Client: The target is Methylated-DNA-(Protein)-cysteine S-methyltransferase, DNA binding, from Luminiphilus syltensis, and the sequence shown may be one domain of it.
Target: MSTLLDPTRVHTVVARIPEGRVASYGQIAELAGYPRRARWIGKVLSAIPSDSALPWHRVIASSGQITCPRAQDAAQRLKAEGVSVSKRRVSLTRYRWQP
Starting binder: SQNAPIEEMLDELDREARKFPGDPEAKRVRRAIEEMRRIVRGKGAERYSREEIDRRFLRVLDRALRFLRAQ

This is the structural model for those sequences.
């Protein structure tokens, strides 16, 4: 049984988030097999290059707030996907990824 | 195994790329996927650090996603 934190599990889960949908850091953590490691998910995603096709911008705080260091870029990308963004906040009720 | 999530994603990307059988970039994506499969299977997985596997996987994922979104 491995308890080692493996970023590849995070990358595979995030890659599955559809255009126009968002997921919380906690949701990604649970899906990747690392419940309660939401802070670490944020660290993994911040290391992904900004120009990557991996949709790091689709992962937001459970409050609906866009909290990553590249928040303005993330907001612009979500808007381009048809997601309503107001004051760096997205409605998880409306837009949460339901895999 | 530790690489099962990678292999599952590679299989999915391969299925998507196969929808474009005559496209030269789709063929390159599929070749990159097969190279990545060899790395994560068998003795290949023992030859590479987890950091190297992750880095190479990200490159394959990037190329595949860019191609598929352009379609």
């Amino acid at each position: 049984m491995s308890t080692l934190l493996d970023p590849t599990r995070v990358h595979t889960v995030v890659a599955r988030i559809p255009e126009g949908r968002v997921a919380s850091y906690g949701q990604i953590a649970e899906l990747a097999g690392y419940p309660r490691r939401a802070r670490w998910i944020g660290k993994v995603l911040s290391a992904i290059p900004s120009d990557s096709a991996l949709p790091w911008h689709r992962v937001i705080a459970s409050s609906g707030q866009i909290t990553c260091p590249r928040a303005q870029d993330a907001a612009q990308r979500l808007k381009a996907e048809g997601v309503s963004v107001s004051k760096r906040r997205v409605s998880l009720t409306r837009y949460r990824w339901q895999p | 195994s530790q690489n099962a999530p990678i292999e599952e994603m590679l299989d999915e990307l391969d299925r998507e790329a196969r929808k474009f059988p005559g496209d030269p970039e789709a063929k390159r994506v599929r070749r990159a996927i097969e190279e990545m499969r060899r790395i994560v299977r068998g003795k290949g997985a023992e030859r590479y650090s987890r950091e190297e596997i992750d880095r190479r996987f990200l490159r394959v994922l990037d190329r595949a996603l860019r191609f598929l979104r352009a379609q």
Every structure here, and every verdict on binding, comes from computation and not from an experiment. The first candidate carries F57H+L65I, both on the binder's helix 4. How does it compare with the starting design?

Consultant: It ranks worse, so the starting design remains the working design. In that design, the binder's F57 packs against the target's T12, while L65 rests on the target's A53 and L54. With the mutations, H57 contacts T8 instead, and I65 keeps A53 but loses L54. Nearby, the binder's L61 no longer packs on the target's A15, although the backbone of Q2 gains an H-bond to the target's R9. Histidine is more polar than phenylalanine, which may suit this packing position less well, but the pair doesn't show which mutation costs more.

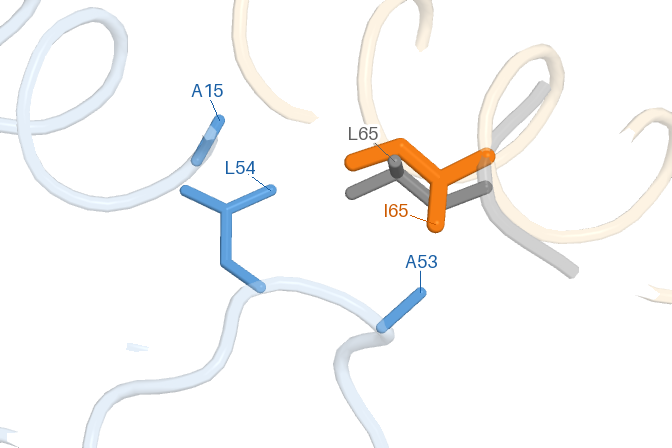
Close-up of L65I, with the old side chain in gray, the new one in orange and the target's A15, A53 and L54 in blue. These views use one predicted model apiece and draw its polar contacts as dashes; only those that persist from model to model count as bonds in the text.

Client: Next is E8V+L61M. The first removes a negative charge from helix 1, and the second swaps one hydrophobic side chain for another on helix 4. What happens?

Consultant: This candidate scores below the working design, which stays unchanged. The binder's E8 starts with only a marginal contact to the target's R16, and V8 has no lasting contact at all. L61 packs on the target's A15 and L54; M61 keeps L54 and loses A15. Valine can't offer R16 an opposite charge, a likely drawback, but the lost A15 contact may matter as much.

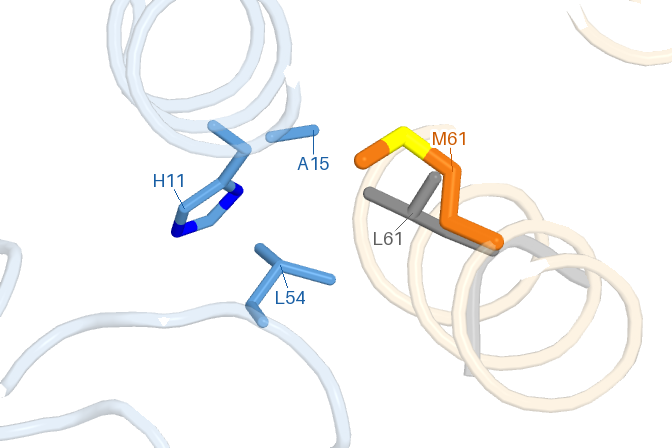
Close-up of L61M, with the target's H11, A15 and L54.

Client: What about R66Y+R69D, which replaces two arginines near the end of helix 4 with an aromatic and an acid?

Consultant: It is predicted to bind far more weakly, and the working design holds. R66 makes a side-chain H-bond to the backbone of the target's D51. Y66 retains that bond and also packs on A53. R69, which H-bonds to the backbone of A53 and packs there, becomes D69, with no stable target contact. The whole pose shifts too, and the binder's R50 loses its H-bond to the target's T8. One plausible reason is that D69 puts a negative charge near the target's acidic D51, though the two mutations aren't separated.

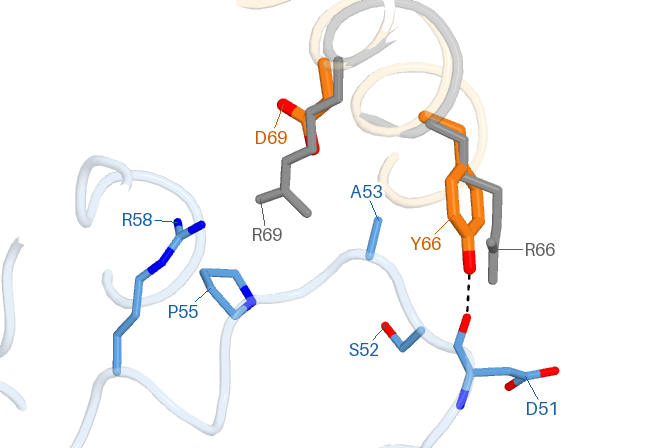
Close-up of R66Y and R69D, with the target's D51, S52, A53, P55 and R58.

Client: Now a single mutation, E8S, back on helix 1. It gives up the charge but keeps a small polar group. Does that matter?

Consultant: Hardly: the candidate ranks level with the working design, so nothing is carried forward. The glutamate has only a slight contact with the target's R16, whereas S8 forms an H-bond to it. That polar contact probably makes up for the missing charge. Position 8 therefore looks tolerant of serine.

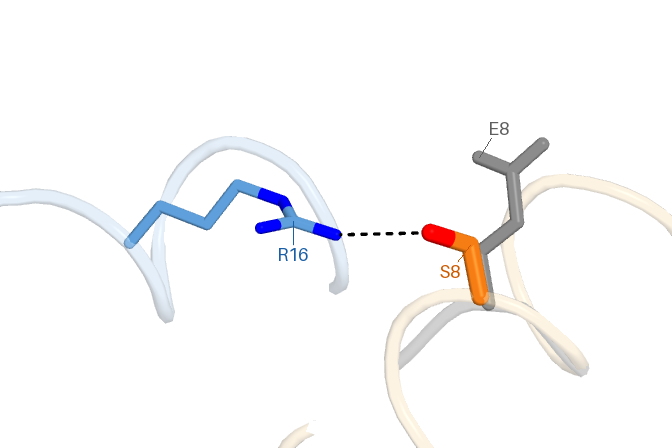
Close-up of E8S, with the target's R16.

Client: F57M+R69Q comes next. Methionine is hydrophobic but not aromatic, and glutamine is polar but uncharged. Where does this pair land?

Consultant: About even with the working design, which is kept. F57 packs on the target's T12, and M57 moves to T8. R69 both H-bonds to the backbone of the target's A53 and packs on it; Q69 keeps only the H-bond. Around them, the binder's D54 trades its packing on T8 and its H-bond to H11 for an H-bond to T8, and now lies close to the target's D6, which has the same charge. R50 loses its own H-bond to T8. Gains and losses may roughly cancel, but the contacts can't prove it.

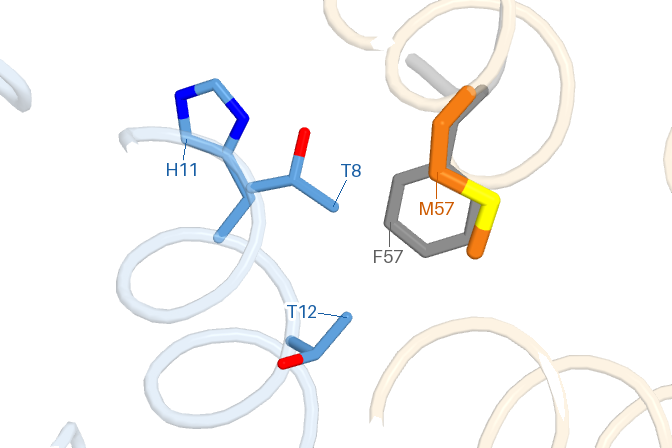
Close-up of F57M, with the target's T8, H11 and T12.

Client: And Q2F+L65V? One adds an aromatic in the loop at the binder's start, and the other trims a leucine on helix 4.

Consultant: Again there is no real difference in rank, and the working design stands. F2 touches the target's D6 and R9 only lightly, much as Q2 touched D6. V65 still packs on A53 but loses L54, as expected of a smaller side chain. Elsewhere, the binder's P5 now packs on T12, and E8 forms a salt bridge with R16 as well as an H-bond to it through its own backbone. Against that, M9 loses its packing on T12 and R16, and R50 loses its H-bond to T8.

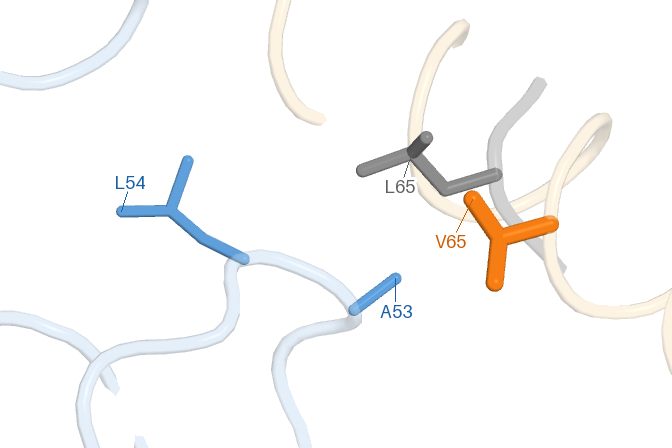
Close-up of L65V, with the target's A53 and L54.

Client: Let's return to the two arginines, this time with R66K+R69N. Lysine keeps the positive charge at 66, while asparagine drops it at 69. What do the predictions say?

Consultant: This candidate ranks better, and both mutations are carried into the new working design. The contacts don't explain why. R66 gives up its H-bond to the backbone of the target's D51, and K66 packs on A53 instead. N69 makes only faint contact with A53, where R69 had both packed and H-bonded. R50 also loses its H-bond to T8. The gain belongs to the pair, and its source remains open.

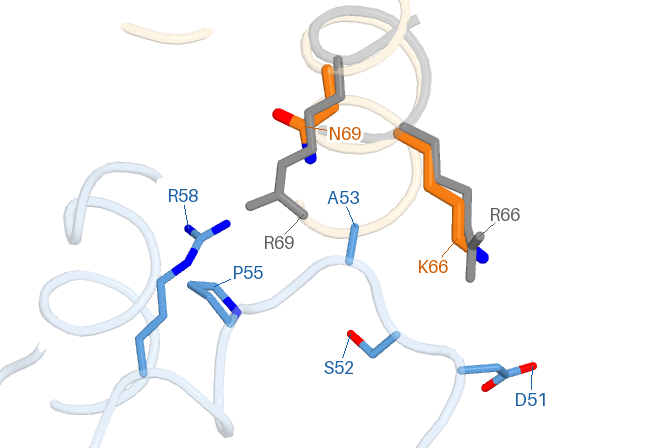
Close-up of R66K and R69N, with the target's D51, S52, A53, P55 and R58.

Client: From that design, try D54E alone. It's the same charge on a slightly longer side chain, in helix 4. Does the extra length count?

Consultant: It counts for a lot: the candidate is predicted to bind far more tightly and becomes the working design. D54 packs on the target's T8 and H-bonds to H11. E54 gives up that H-bond but packs on P7, T8 and H11 together. The longer side chain probably lets it cover more of this patch. Since this is the only mutation, the predicted gain belongs to it.

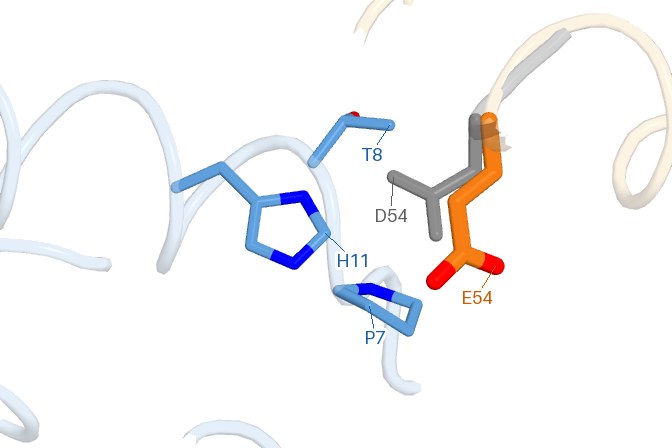
Close-up of D54E, with the target's P7, T8 and H11.

Client: Next is a group of four, G44A+D62K+K66R+L68R. It changes a glycine on helix 3, reverses a charge at 62, restores the arginine at 66 and adds another at 68. How does it do?

Consultant: It scores above the working design, and all four mutations are carried forward. D62 had bonded to the target's S52 and to the backbone of A53; K62 instead forms a salt bridge with D51. R66 keeps the H-bond to the backbone of D51 but not the previous lysine's packing on A53. L68 had no stable target contact, whereas R68 H-bonds to the backbone of A15. Residue 44 touches nothing on the target before or after. The binder's L61 does lose its packing on H11 and A15. A positive charge facing the acidic D51 is a sensible partial explanation, but no single mutation can claim the gain.

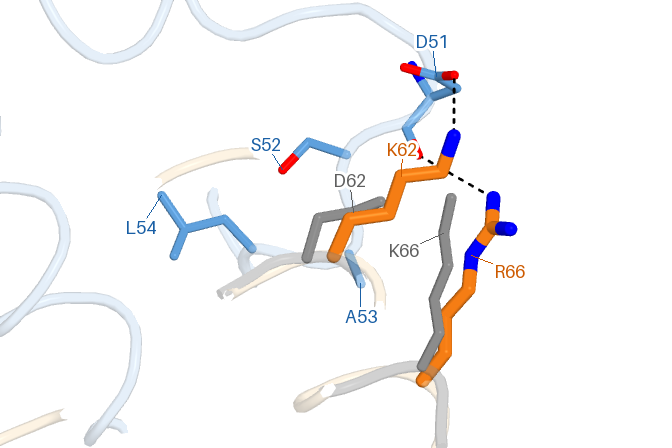
Close-up of D62K and K66R, with the target's D51, S52, A53 and L54.

Client: Now F57M+K62Y. Methionine returns at 57, and the new lysine gives way to tyrosine. What is the result?

Consultant: It is far worse in rank, so the working design keeps F57 and K62. In that design F57 packs on the target's T8, H11 and T12, a broader contact than it had at the start. M57 only grazes T12. Y62 packs on S52 but loses the salt bridge with D51, and the binder's R66 loses its H-bond to the backbone of D51 as well. Tyrosine has no positive charge to pair with D51, which probably hurts. The share due to M57 is unclear, because methionine came out level in its earlier pairing with R69Q.

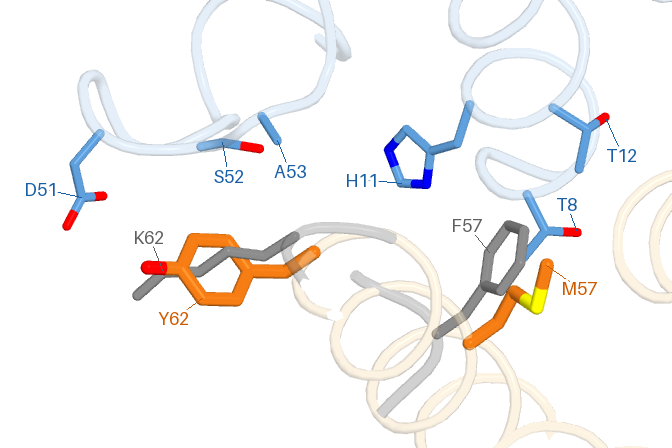
Close-up of F57M and K62Y, with the target's T8, H11, T12, D51, S52 and A53.

Client: L65I appeared earlier alongside F57H. What does it do by itself in the present design?

Consultant: Very little: it ranks on a par with the working design, which is retained. Both L65 and I65 pack on the target's A53 and L54. The two side chains are similar in size and equally hydrophobic, so a near-tie is unsurprising. This hints that F57H was the larger problem in the earlier pair, although the surrounding design has changed since then.

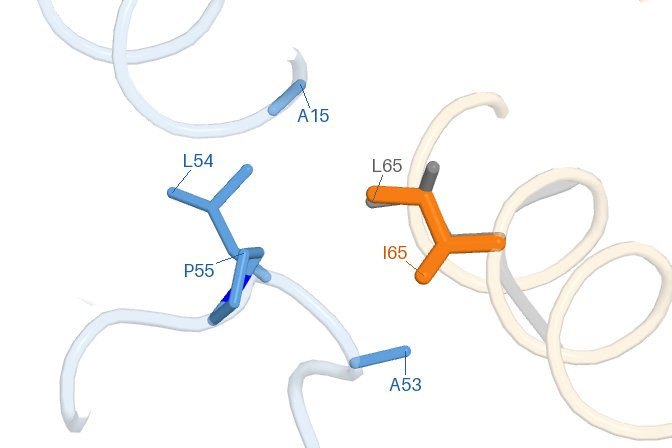
Close-up of L65I, with the target's A15, A53, L54 and P55.

Client: Consider E54Y+F57E, which puts an aromatic at 54 and an acid at 57. Does helix 4 accept that exchange?

Consultant: The predictions say no: the candidate ranks far below the working design, which doesn't change. In the working design, E54 packs on P7, T8 and H11 of the target, and F57 packs on T8, H11 and T12. For the variant, the modelled placement is too uncertain for any new contact to be read. A charged glutamate is probably a poor stand-in for phenylalanine's packing, but E54Y is present too, so the blame can't be divided.

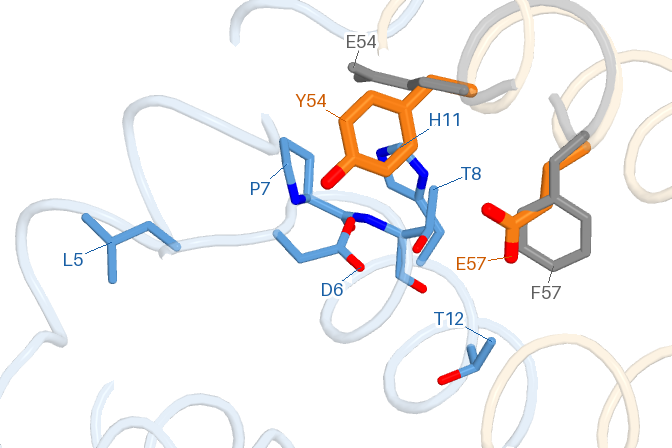
Close-up of E54Y and F57E, the variant laid onto the earlier design's pose, with the target's L5, D6, P7, T8, H11 and T12.

Client: The next candidate spreads four mutations over two helices: I6D+E12Q on helix 1 and E54H+L65R on helix 4. Where does it rank?

Consultant: Far worse, leaving the working design in place. Each of the four replaced residues has a job: I6 packs on the target's T8, E12 forms a salt bridge with R16, E54 packs on P7, T8 and H11, and L65 packs on A53 and L54. No reliable binding arrangement is predicted for the variant, so its new contacts are unknown. Charged D6 and R65 replace hydrophobic side chains, and neutral Q12 can't keep the salt bridge. Any of these may contribute, but none is isolated.

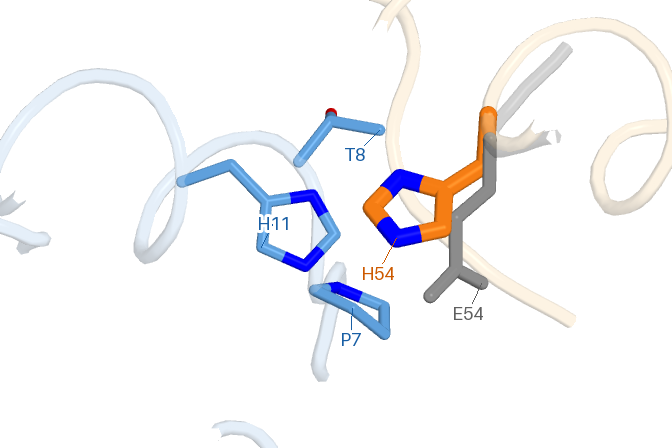
Close-up of E54H, the variant laid onto the earlier design's pose, with the target's P7, T8 and H11.

Client: Another set of four is E8Q+E12D+E54W+F57H. Position 12 stays acidic, 8 becomes neutral, and 54 and 57 both take on new ring-bearing side chains. How does this one fare?

Consultant: It is predicted to bind far more weakly, and nothing is adopted. E12's salt bridge with the target's R16 and the packing of E54 and F57 around T8 and H11 are all put at risk, while E8 had only a light touch on R16. Once more the model doesn't settle on a trustworthy pose, so the contacts can't say which change does the damage. Tryptophan is much bulkier than glutamate and may simply not fit at 54, but that is only a guess within a group of four.

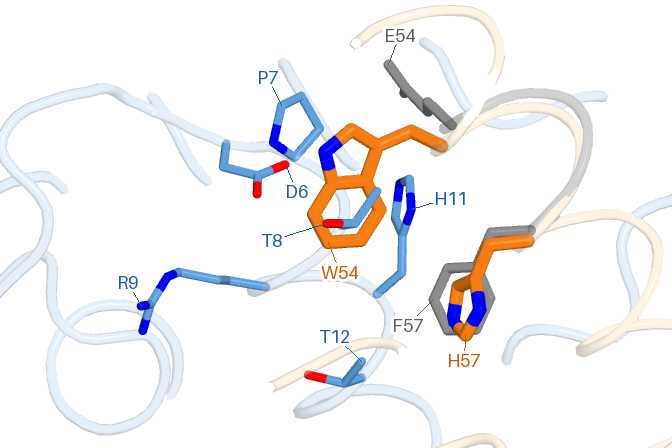
Close-up of E54W and F57H, the variant laid onto the earlier design's pose, with the target's D6, P7, T8, R9, H11 and T12.

Client: Take L58Y alone, then. Tyrosine is larger and brings a polar hydroxyl. Is that useful in the middle of helix 4?

Consultant: No: it scores far below the working design, which keeps L58. The local contacts alone would suggest otherwise. L58 packs on the target's H11, and Y58 packs on H11 and P49 and adds an H-bond to S52. R50 also regains its H-bond to T8. The cost appears next door. The binder's E54 loses its packing on P7 and H11 and ends up close to the like-charged D6, and M9 stops packing on R16. Tyrosine's extra bulk probably disturbs these neighbors.

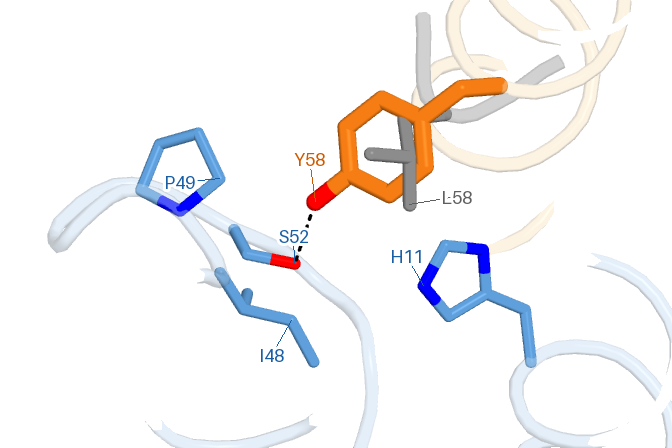
Close-up of L58Y, with the target's H11, I48, P49 and S52.

Client: What if 58 becomes proline and 61 becomes glutamine, as L58P+L61Q?

Consultant: This candidate also ranks far worse, and the working design is untouched. L58 packs on the target's H11, while L61 now has only weak contact with H11, A15 and L54. The variant's predicted pose can't be trusted, so no replacement contacts can be described. Proline tends to break helices, which makes it a likely culprit in helix 4, though Q61 may add to the loss.

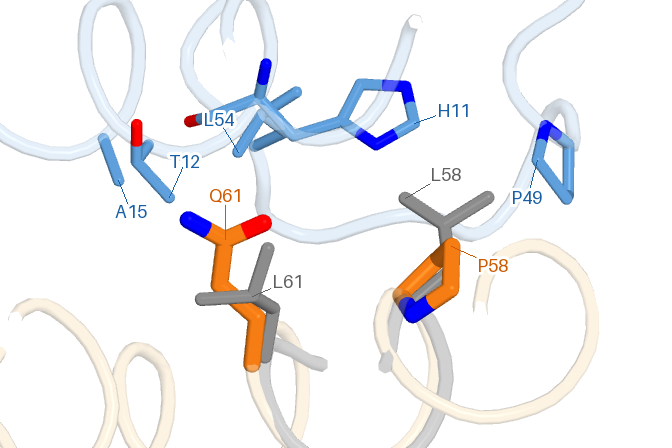
Close-up of L58P and L61Q, the variant laid onto the earlier design's pose, with the target's H11, T12, A15, P49 and L54.

Client: Next, Q2E+P5Q near the binder's start, together with F57L+R66I on helix 4. What is the verdict?

Consultant: It ranks well below the working design, by a large margin, and is set aside. Q2 only brushes the target's D6, but the other three do more: P5 packs on R9, F57 on T8, H11 and T12, and R66 H-bonds to the backbone of D51. The prediction gives no dependable pose for the variant. Isoleucine's side chain can't form the H-bond that R66 makes, a probable loss, yet the other mutations could matter equally.

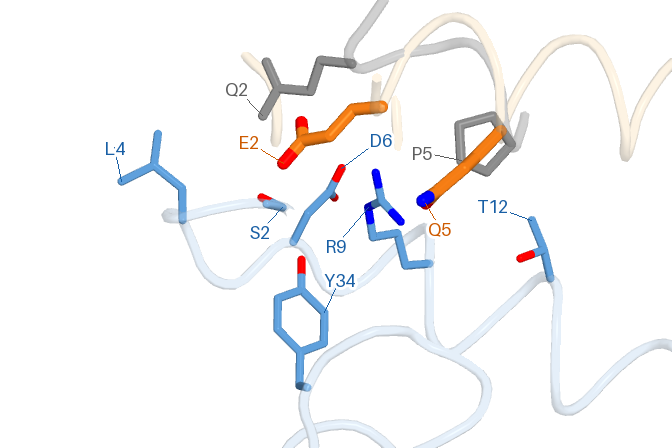
Close-up of Q2E and P5Q, the variant laid onto the earlier design's pose, with the target's S2, L4, D6, R9, T12 and Y34.

Client: And M9F, on its own in helix 1?

Consultant: It comes out essentially equal to the working design, so M9 stays. Both methionine and phenylalanine pack on the target's T12, A15 and R16. Each is large and hydrophobic, which probably explains why the exchange is neutral.

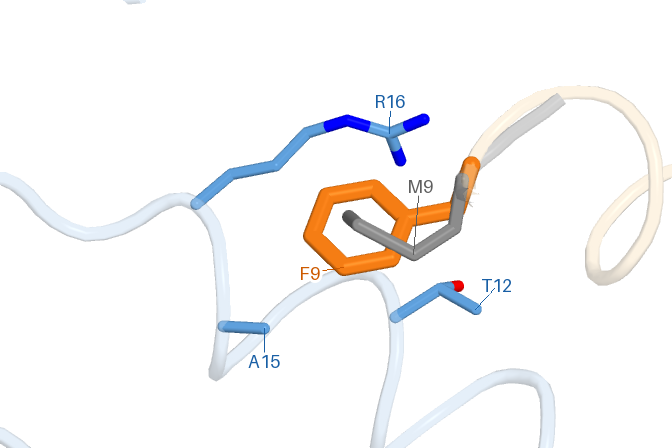
Close-up of M9F, with the target's T12, A15 and R16.

Client: Which design is the overall best, then?

Consultant: The one that emerged from the group of four containing D62K, since no later candidate ranks above it. It ranks far better than the starting design, and differs from it by G44A, D54E, D62K, L68R and R69N; position 66 is arginine again.
Final binder: SQNAPIEEMLDELDREARKFPGDPEAKRVRRAIEEMRRIVRGKAAERYSREEIERRFLRVLKRALRFRNAQ

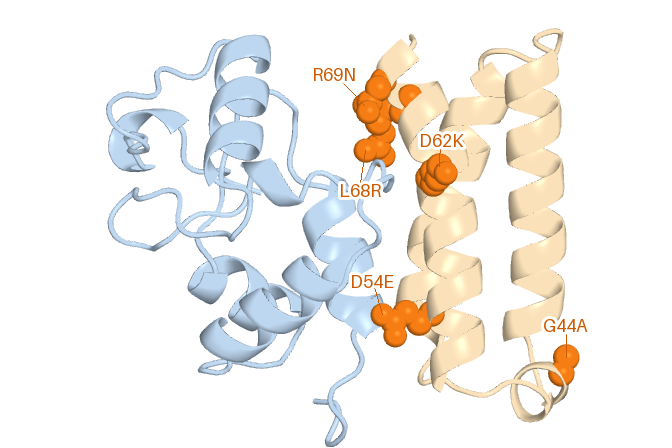
The whole final complex, with the target in pale blue, the binder in pale orange and the side chains that differ from the start shown as orange spheres.

Client: So what does this target want from a binder?

Consultant: The predictions favor a hydrophobic core flanked by well-placed charges. On helix 4, the clearest lesson is at 54, where glutamate alone brings a large predicted gain over aspartate by packing on the target's P7, T8 and H11. Position 58 favors leucine against H11; tyrosine alone is much worse despite its added contacts. Position 65 wants an aliphatic side chain against A53 and L54, with leucine and isoleucine about equal. Phenylalanine is the safest choice at 57, though its replacements were only ever tried alongside other mutations, and methionine was once neutral.

On helix 1, position 9 takes a large hydrophobic, either methionine or phenylalanine. I6 packs on T8, and E12 pairs with the target's positive R16; both were replaced only in groups that ranked far worse. Position 8 is more forgiving, since serine ranks level with glutamate.

Near the target's D51, positive charge looks favorable: K62 forms a salt bridge, and R66 bonds to the backbone. R68 reaches the backbone of A15. These features arrived together, so their separate worth is unknown. R50, never changed, pairs with the target's acidic D6. Position 69 accepts asparagine, while aspartate appeared only in a much weaker pair.

What to avoid, on these predictions, is bulk at 58, and probably proline there too. It also seems wise not to put charge in the packing positions or to change several contact residues at once. Finally, counting contacts isn't enough: R66K+R69N lost some and ranked better, while L58Y gained some and ranked far worse.